# Minibinder designs against archaeal ribosomal protein uL23

The target was the large ribosomal subunit protein uL23, from Archaea.

Target sequence: MALIKYPITTEKAIGMIELQNKIVFVVDKSATKPGVKEEVEKTFGVKVAQVNILITPKGQKRAYVKLAKGFSADEVAAKMGVA

Starting binder sequence: DEIAFEIDFDDEEDIESTAEILVEEGVFKSKKKALKFLKKQKKYVKKGKLPSNIVVFRPSKKDPDDAILEANENASPAEKKEFKKLAKKAKKNQ

Folding the sequences together gives this model.
Amino acid sequence: MALIKYPITTEKAIGMIELQNKIVFVVDKSATKPGVKEEVEKTFGVKVAQVNILITPKGQKRAYVKLAKGFSADEVAAKMGVA
Amino acid sequence: DEIAFEIDFDDEEDIESTAEILVEEGVFKSKKKALKFLKKQKKYVKKGKLPSNIVVFRPSKKDPDDAILEANENASPAEKKEFKKLAKKAKKNQ
């Protein structure tokens, strides 16, 4: 069901939301780039331009999601409770 | 502190976007340097010298434009050994 667990709220991640229209999510280990794109688009009613997958040394998978022009990562972050 | 990215080296958009993130995360100071590094890794993957699409980056303490490459966590011991050799070689050629 949900590949997306919660957003990353580090200082750099918040900067990406504001400056790069990107939001970083912690995602399930089974997540794929197309799967994350589809879930974000359906859940938030936006279009996704690009997804990149980061894997931490402990195996946590994170997705960098850049929204297409005309859609705001700030709005998505606000809906998830990210200041 | 280590950062690993799943990179599809056959997808140019994936390479480009990964380079942008590497600059934003402070691994490289410019997209040009990040792209040069990633394209070098693409050559090693194509030659069969890197068995994984996953590239581990972390900032060098000595030079913010350097990255330290580490093998995929799921790679075999032989693959990890080859990856360490290749990472050292690529770092010297930066």

Every structure and every effect reported here was predicted by computation, not measured.

## 1. Glutamate 6 to proline

Binder Glu6, in the first strand, paired backbone to backbone with target Ile53 and made another backbone hydrogen bond to Lys33. It also lay against Ile53 and Ile55 and formed a salt bridge with Lys61. With the starting design as the incumbent, proline lowered predicted affinity. No reliable binding arrangement emerged. Proline lacks an amide hydrogen and restricts the backbone, so it probably disrupted the strand pairing.

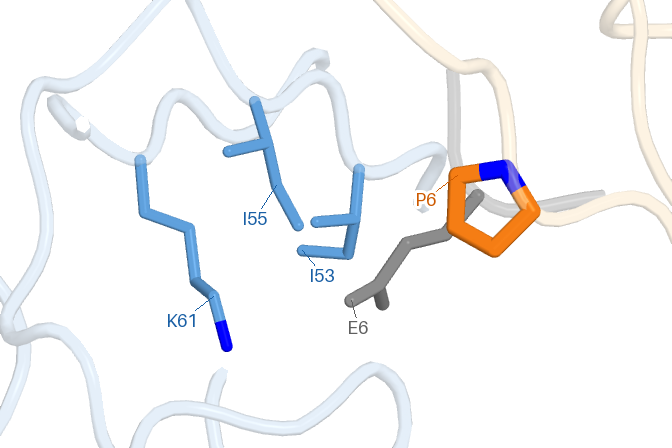
Glutamate 6 to proline near target Ile53, Ile55 and Lys61, with the old side chain gray, the new one orange and target residues blue. In every panel, a dashed line is a polar contact in that particular model; the description keeps to bonds found in a majority of the models.

## 2. Glutamate 6 to tyrosine, threonine 18 to methionine, alanine 75 to isoleucine

Alongside strand residue Glu6, this design changed Thr18, which hydrogen-bonded to target Asn52 from the binder's first helix, and Ala75, a loop residue without lasting target contact. The variant was predicted to leave the binder about as able to bind, and the incumbent stayed.

Tyr6 kept the strand pairing and both isoleucine contacts but lost the bonds to target Lys33 and Lys61. Met18 rested against Asn52, and Ile75 made no consistent contact. Added packing may have offset the lost polar bonds.

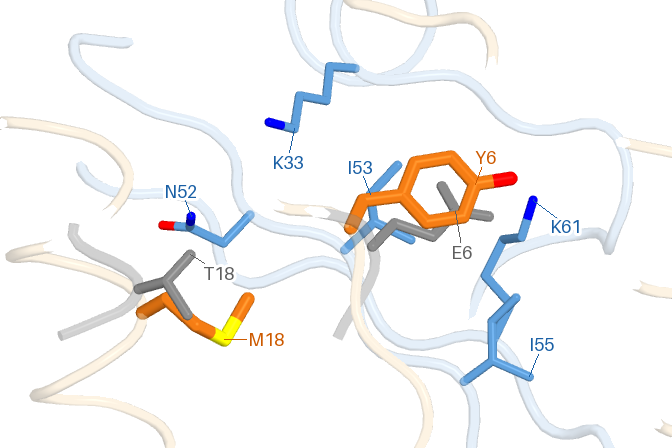
Glutamate 6 to tyrosine and threonine 18 to methionine, with target Lys33, Asn52, Ile53, Ile55 and Lys61.

## 3. Glutamate 24 to aspartate

Binder Glu24, in the first helix, leaned on target Gln20 and formed a salt bridge with Lys22. The predicted effect of aspartate was binding neither stronger nor weaker, so it was not kept. The shorter acid gave up Lys22 but hydrogen-bonded to Gln20, touched Met16 and made a backbone hydrogen bond to Lys12. These alternative partners apparently compensated.

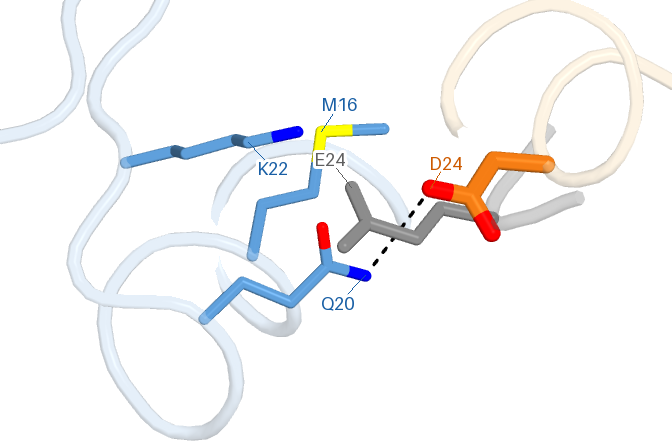
Glutamate 24 to aspartate, with target Met16, Gln20 and Lys22.

## 4. Phenylalanine 5 to valine, glutamate 6 to tryptophan, glutamate 13 to tryptophan

In the binder's strand, Phe5 sat against target Leu54 and Glu6 paired with Ile53, while helix residue Glu13 only grazed target Gln50. Adding these swaps was expected to make binding weaker, and they were dropped. The complex had no dependable pose. Two bulky tryptophans may have crowded the interface, but this design could not separate the three effects.

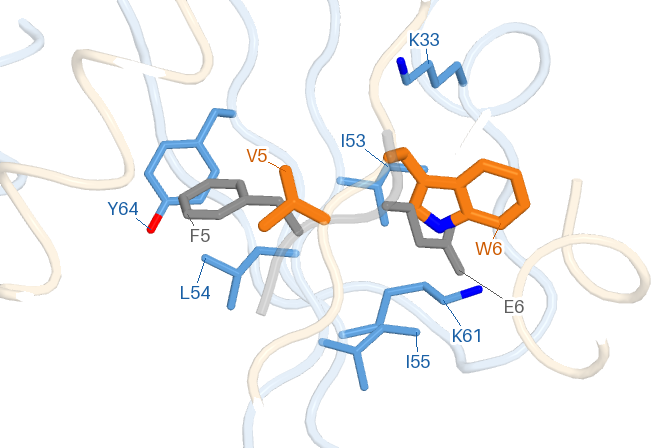
Glutamate 6 to tryptophan and phenylalanine 5 to valine, with target Lys33, Ile53, Leu54, Ile55, Lys61 and Tyr64.

## 5. Isoleucine 3 to valine

Binder Ile3, in the loop before the strand, packed against target Leu54. With valine, the modelled interface was plausibly as stable as before, and the incumbent stood. Val3 still reached Leu54, suggesting that either branched hydrophobic side chain sufficed.

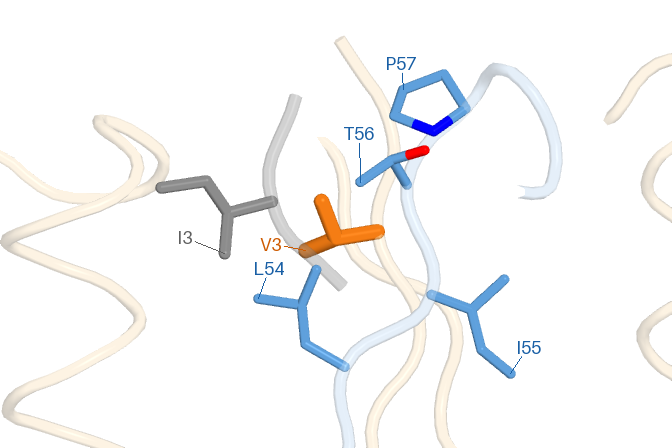
Isoleucine 3 to valine, with target Leu54, Ile55, Thr56 and Pro57.

## 6. Glutamate 2 to glutamine, glutamate 6 to alanine, isoleucine 21 to valine

Binder loop residue Glu2 brushed target Pro57, Glu6 contacted Lys33, Ile53, Ile55 and Lys61, and helix residue Ile21 lay against Asn52 and Tyr64. The variant was predicted to bind about equally and was not adopted.

Gln2 skimmed target residues 55 to 57, and Val21 kept both partners. Ala6 lost the packing and salt bridge but retained both backbone bonds. Beside the proline result, this suggested that the backbone at position 6 mattered more than the glutamate side chain, although the accompanying swaps could have masked a cost.

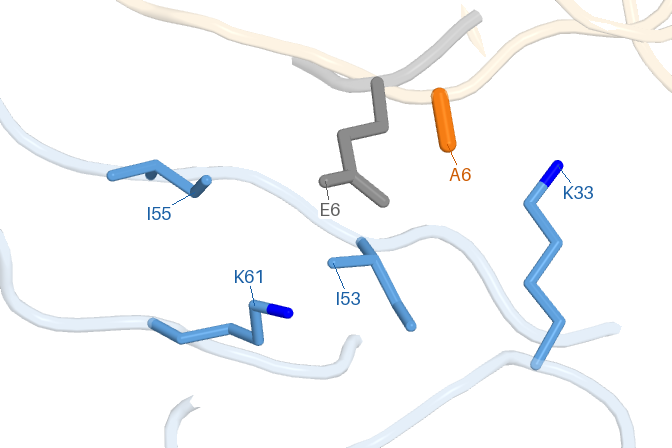
Glutamate 6 to alanine, with target Lys33, Ile53, Ile55 and Lys61.

## 7. Aspartate 14 to histidine

Binder Asp14, in the first helix, formed a salt bridge with target Lys33 and a hydrogen bond with Asn52. Against the incumbent, histidine reduced predicted affinity and was discarded. The binder's placement became uncertain. A larger, mostly neutral ring was probably a poor substitute for a compact carboxylate serving both partners.

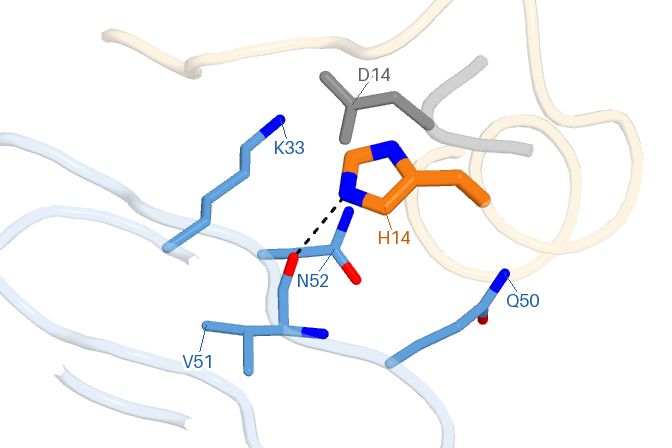
Aspartate 14 to histidine, with target Lys33, Gln50, Val51 and Asn52.

## 8. Phenylalanine 5 to valine

Binder Phe5, which rested on target Leu54, was now changed alone. Valine was predicted to leave the binder better able to bind, and this design became the incumbent.

Val5 kept the Leu54 contact, and binder Glu25 now packed there too. Binder Glu24 stopped packing against target Gln20 and gained a backbone hydrogen bond to Lys12. Valine suits strands, and its smaller size may have let the helix settle closer. In hindsight, one or both tryptophans probably caused the decline in design 4.

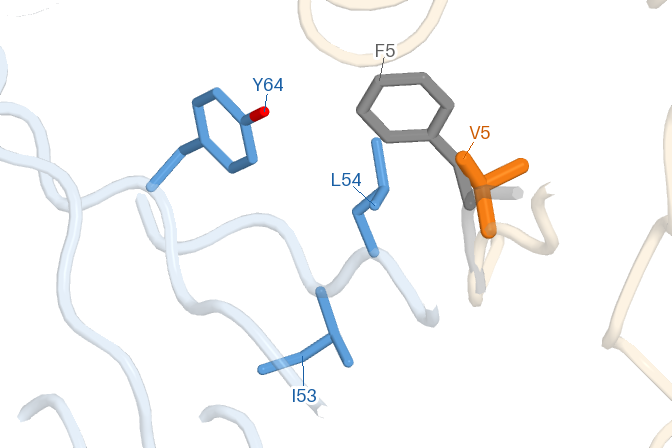
Phenylalanine 5 to valine, with target Ile53, Leu54 and Tyr64.

## 9. Valine 5 to tyrosine, isoleucine 21 to valine, glutamate 25 to histidine

Binder Val5 touched target Leu54, Ile21 touched Asn52 and Tyr64, and helix residue Glu25 packed against Leu54 while hydrogen-bonding to Tyr64. The likely effect of the three swaps was much weaker predicted binding, and none was kept. No trustworthy pose remained. Val21 had been tolerated in design 6, so suspicion fell on the two rings introduced near Leu54, though neither was tested alone.

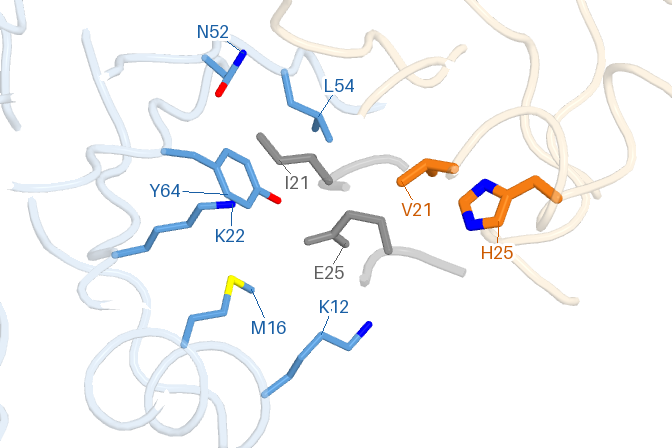
Glutamate 25 to histidine and isoleucine 21 to valine, laid onto the earlier design's pose, with target Lys12, Met16, Lys22, Asn52, Leu54 and Tyr64.

## 10. Aspartate 63 to asparagine

Binder Asp63 sat in a loop with no persistent target contact. Adding asparagine was expected to make binding no different, and the incumbent remained. Asn63 also stayed clear of the target. Binder Glu20 and Glu24 both lost their salt bridges to target Lys22, suggesting that those pairings contributed little.

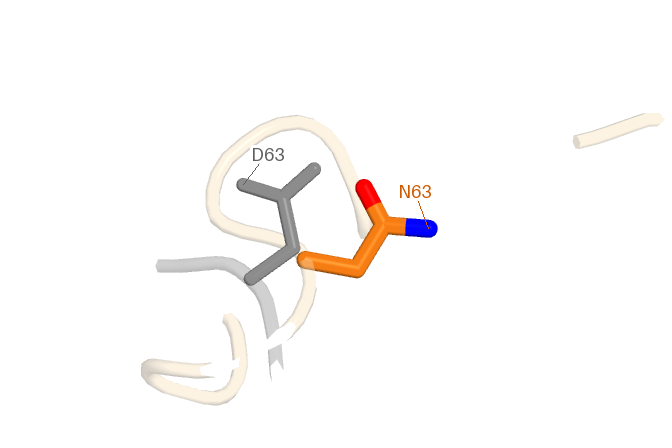
Aspartate 63 to asparagine, with the old binder laid onto the new pose and no target residue near enough to draw.

## 11. Isoleucine 21 to asparagine

Binder Ile21 packed from the helix against target Asn52 and Tyr64. After the swap, the predicted interface was plausibly less stable, so isoleucine stayed. The binder found no well-defined position. Since valine had preserved both contacts in design 6, the problem was probably a polar amide where the tyrosine ring favored a hydrophobic neighbor.

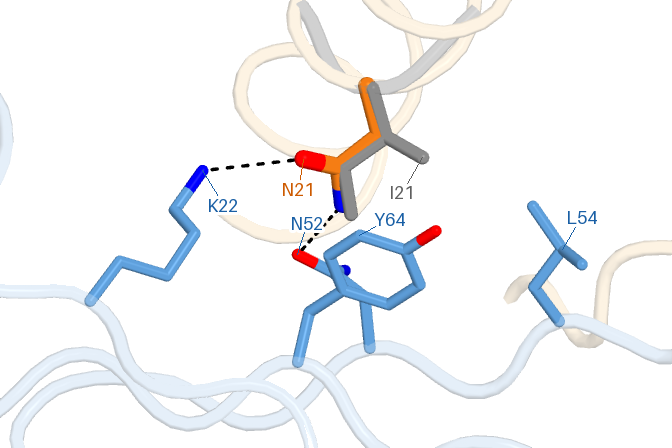
Isoleucine 21 to asparagine, with target Lys22, Asn52, Leu54 and Tyr64.

## 12. Threonine 18 to serine

Binder Thr18 hydrogen-bonded to target Asn52. The serine variant probably bound worse, according to the prediction, and was set aside. Ser18 kept that bond, while binder Glu24 lost its salt bridge to target Lys22, a loss tolerated before. Methionine had been accepted here in design 2 without the hydrogen bond, so side-chain bulk may have mattered more than the hydroxyl.

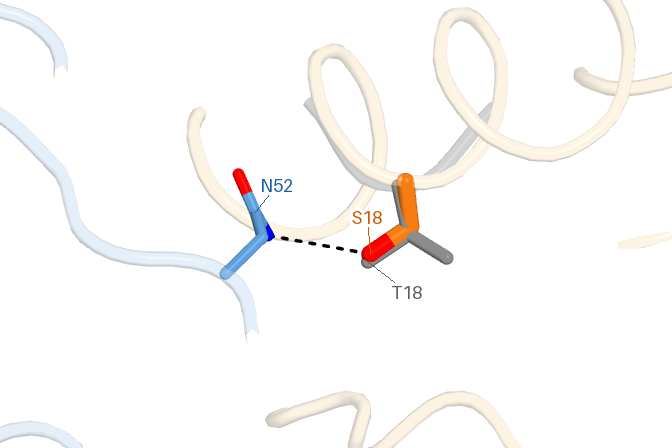
Threonine 18 to serine, with target Asn52.

## 13. Alanine 67 to glycine

Binder Ala67 lay in a loop without regular target contact. Glycine held predicted affinity at the incumbent's level and was not taken forward. Gly67 likewise had no stable partner, and the bridge from binder Glu24 to target Lys22 again vanished without apparent cost.

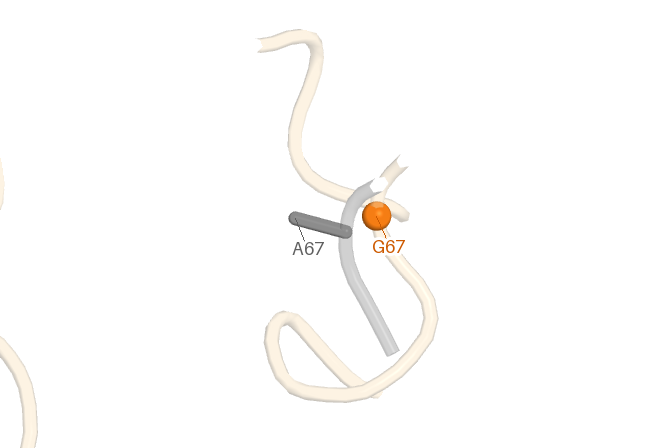
Alanine 67 to glycine, with the old binder laid onto the new pose and no target residue within drawing range.

## 14. Glutamate 25 to lysine

Binder Glu25 lay against target Leu54 and hydrogen-bonded to Tyr64. Lysine was predicted to leave the binder less able to bind, and the incumbent was retained.

Lys25 kept both contacts, and binder Ser17 gained a hydrogen bond to target Gln50. However, binder Glu20 lost its bridge to target Lys22, and Glu24 lost contacts with Met16 and Gln20. A positive charge near target Lys12 and Lys22 may have unsettled this end of the helix.

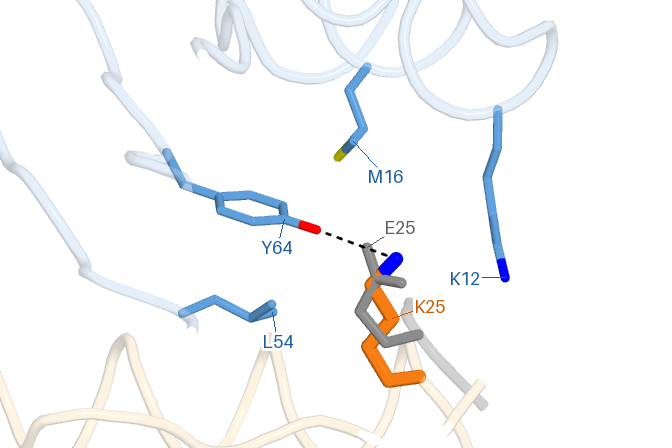
Glutamate 25 to lysine, with target Lys12, Met16, Leu54 and Tyr64.

## 15. Glutamate 13 to histidine

Binder Glu13 made only glancing contact with target Gln50. With histidine, binding was computed to be neither stronger nor weaker, so the swap was left out. His13 packed against Gln50 and hydrogen-bonded to it, while binder Ile3 gained packing on target Leu54 and Glu24 lost its Lys22 bridge. The closer contact with Gln50 brought no evident net benefit.

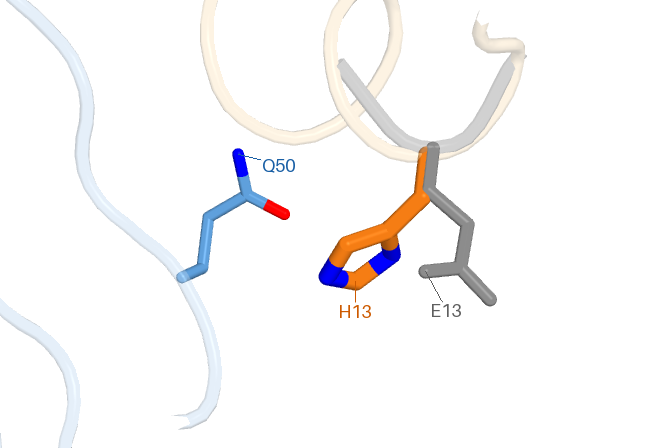
Glutamate 13 to histidine, with target Gln50.

## 16. Alanine 4 to arginine, glutamate 13 to glycine, alanine 67 to glycine

Binder strand residue Ala4 paired its backbone with target Ile55 and packed against it. Glu13 grazed target Gln50, and Ala67 had no lasting contact. Adding these swaps was expected to make binding tighter, and all three entered the new incumbent.

Arg4 kept both interactions with Ile55, Gly13 still skimmed Gln50, and Gly67 stayed off the target. Gly67 alone had been neutral, which pointed toward the other swaps or the combination, but the unchanged contacts did not explain the gain.

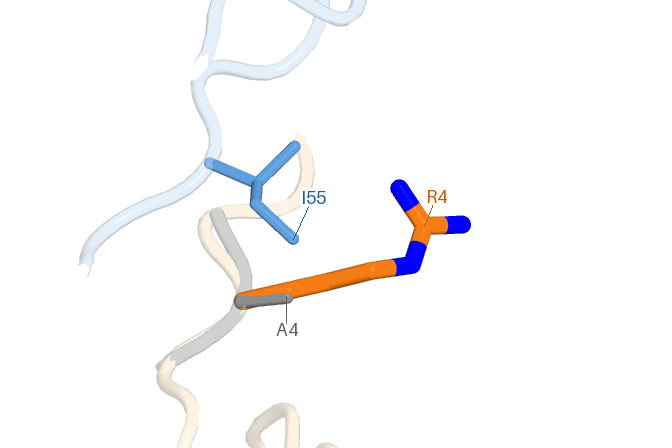
Alanine 4 to arginine, with target Ile55.

## 17. Aspartate 65 to glutamate

Binder Asp65 occupied a loop and had no consistent target partner. With glutamate, the modelled interface was plausibly far more stable, and this design became the incumbent. Glu65 had no regular partner either, so contacts could not account for the large gain. An indirect effect on the binder's fold was possible but unproven.

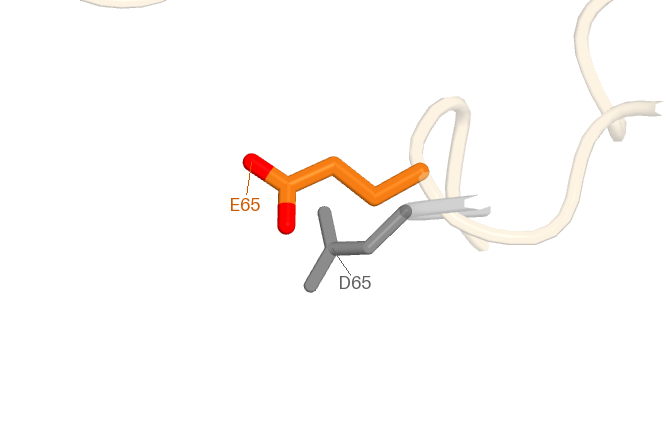
Aspartate 65 to glutamate, with no target residue close enough to show.

## 18. Aspartate 1 to tryptophan

Binder Asp1, at the amino terminus, lightly touched target Pro57. The tryptophan variant was predicted to bind far worse and was not kept. Trp1 still only brushed Pro57, while binder Asn74 lost its hydrogen bond to the backbone of target Lys29. Removing an acid and adding a large ring may have shifted the binder, but the contacts hardly explained so large a decline.

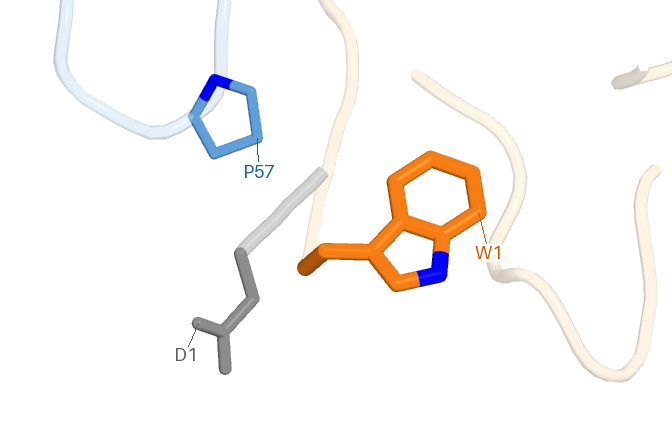
Aspartate 1 to tryptophan, with target Pro57.

## The final design

Design 17 was the best overall, with a confidently modelled interface and far stronger predicted binding than the start. It carried phenylalanine 5 to valine, alanine 4 to arginine, glutamate 13 to glycine, alanine 67 to glycine and aspartate 65 to glutamate.

Final binder sequence: DEIRVEIDFDDEGDIESTAEILVEEGVFKSKKKALKFLKKQKKYVKKGKLPSNIVVFRPSKKDPEDGILEANENASPAEKKEFKKLAKKAKKNQ

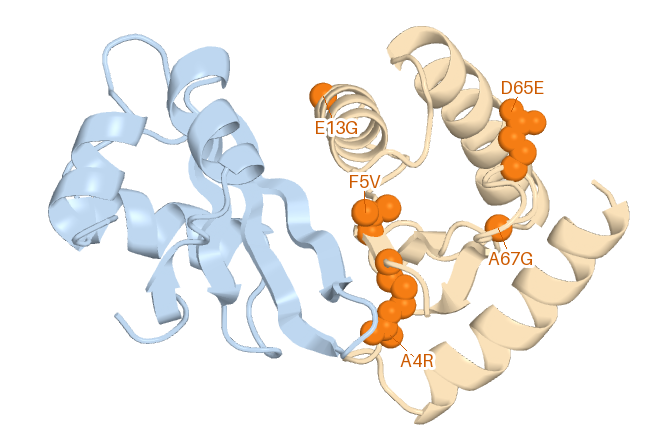
The final complex, with the target pale blue, the binder pale orange and side chains that differ from the start as orange spheres.

## What the predictions favored

The predictions favored a binder strand whose positions 4 and 6 paired with the backbones of target Ile55 and Ile53. Against target Leu54, valine beat phenylalanine at binder position 5, and isoleucine or valine served at position 3.

Along the binder's helix, they favored aspartate at 14 for target Lys33 and Asn52, threonine over serine at 18, a branched hydrophobic residue at 21 against Tyr64, and glutamate over lysine at 25. Position 24 accepted either acid, and salt bridges to target Lys22 appeared dispensable. Binder Ser17 bonded to target Gln50 and Asn52, and Asn74 to Lys29, but neither was varied. Away from the interface, glutamate was strongly preferred at binder position 65, for reasons that remained unclear.

The predictions argued against proline in the pairing strand, histidine at 14, a polar amide at 21, a positive charge at 25 and tryptophan at the amino terminus. More tentatively, they disfavored crowding target Leu54 with bulky rings.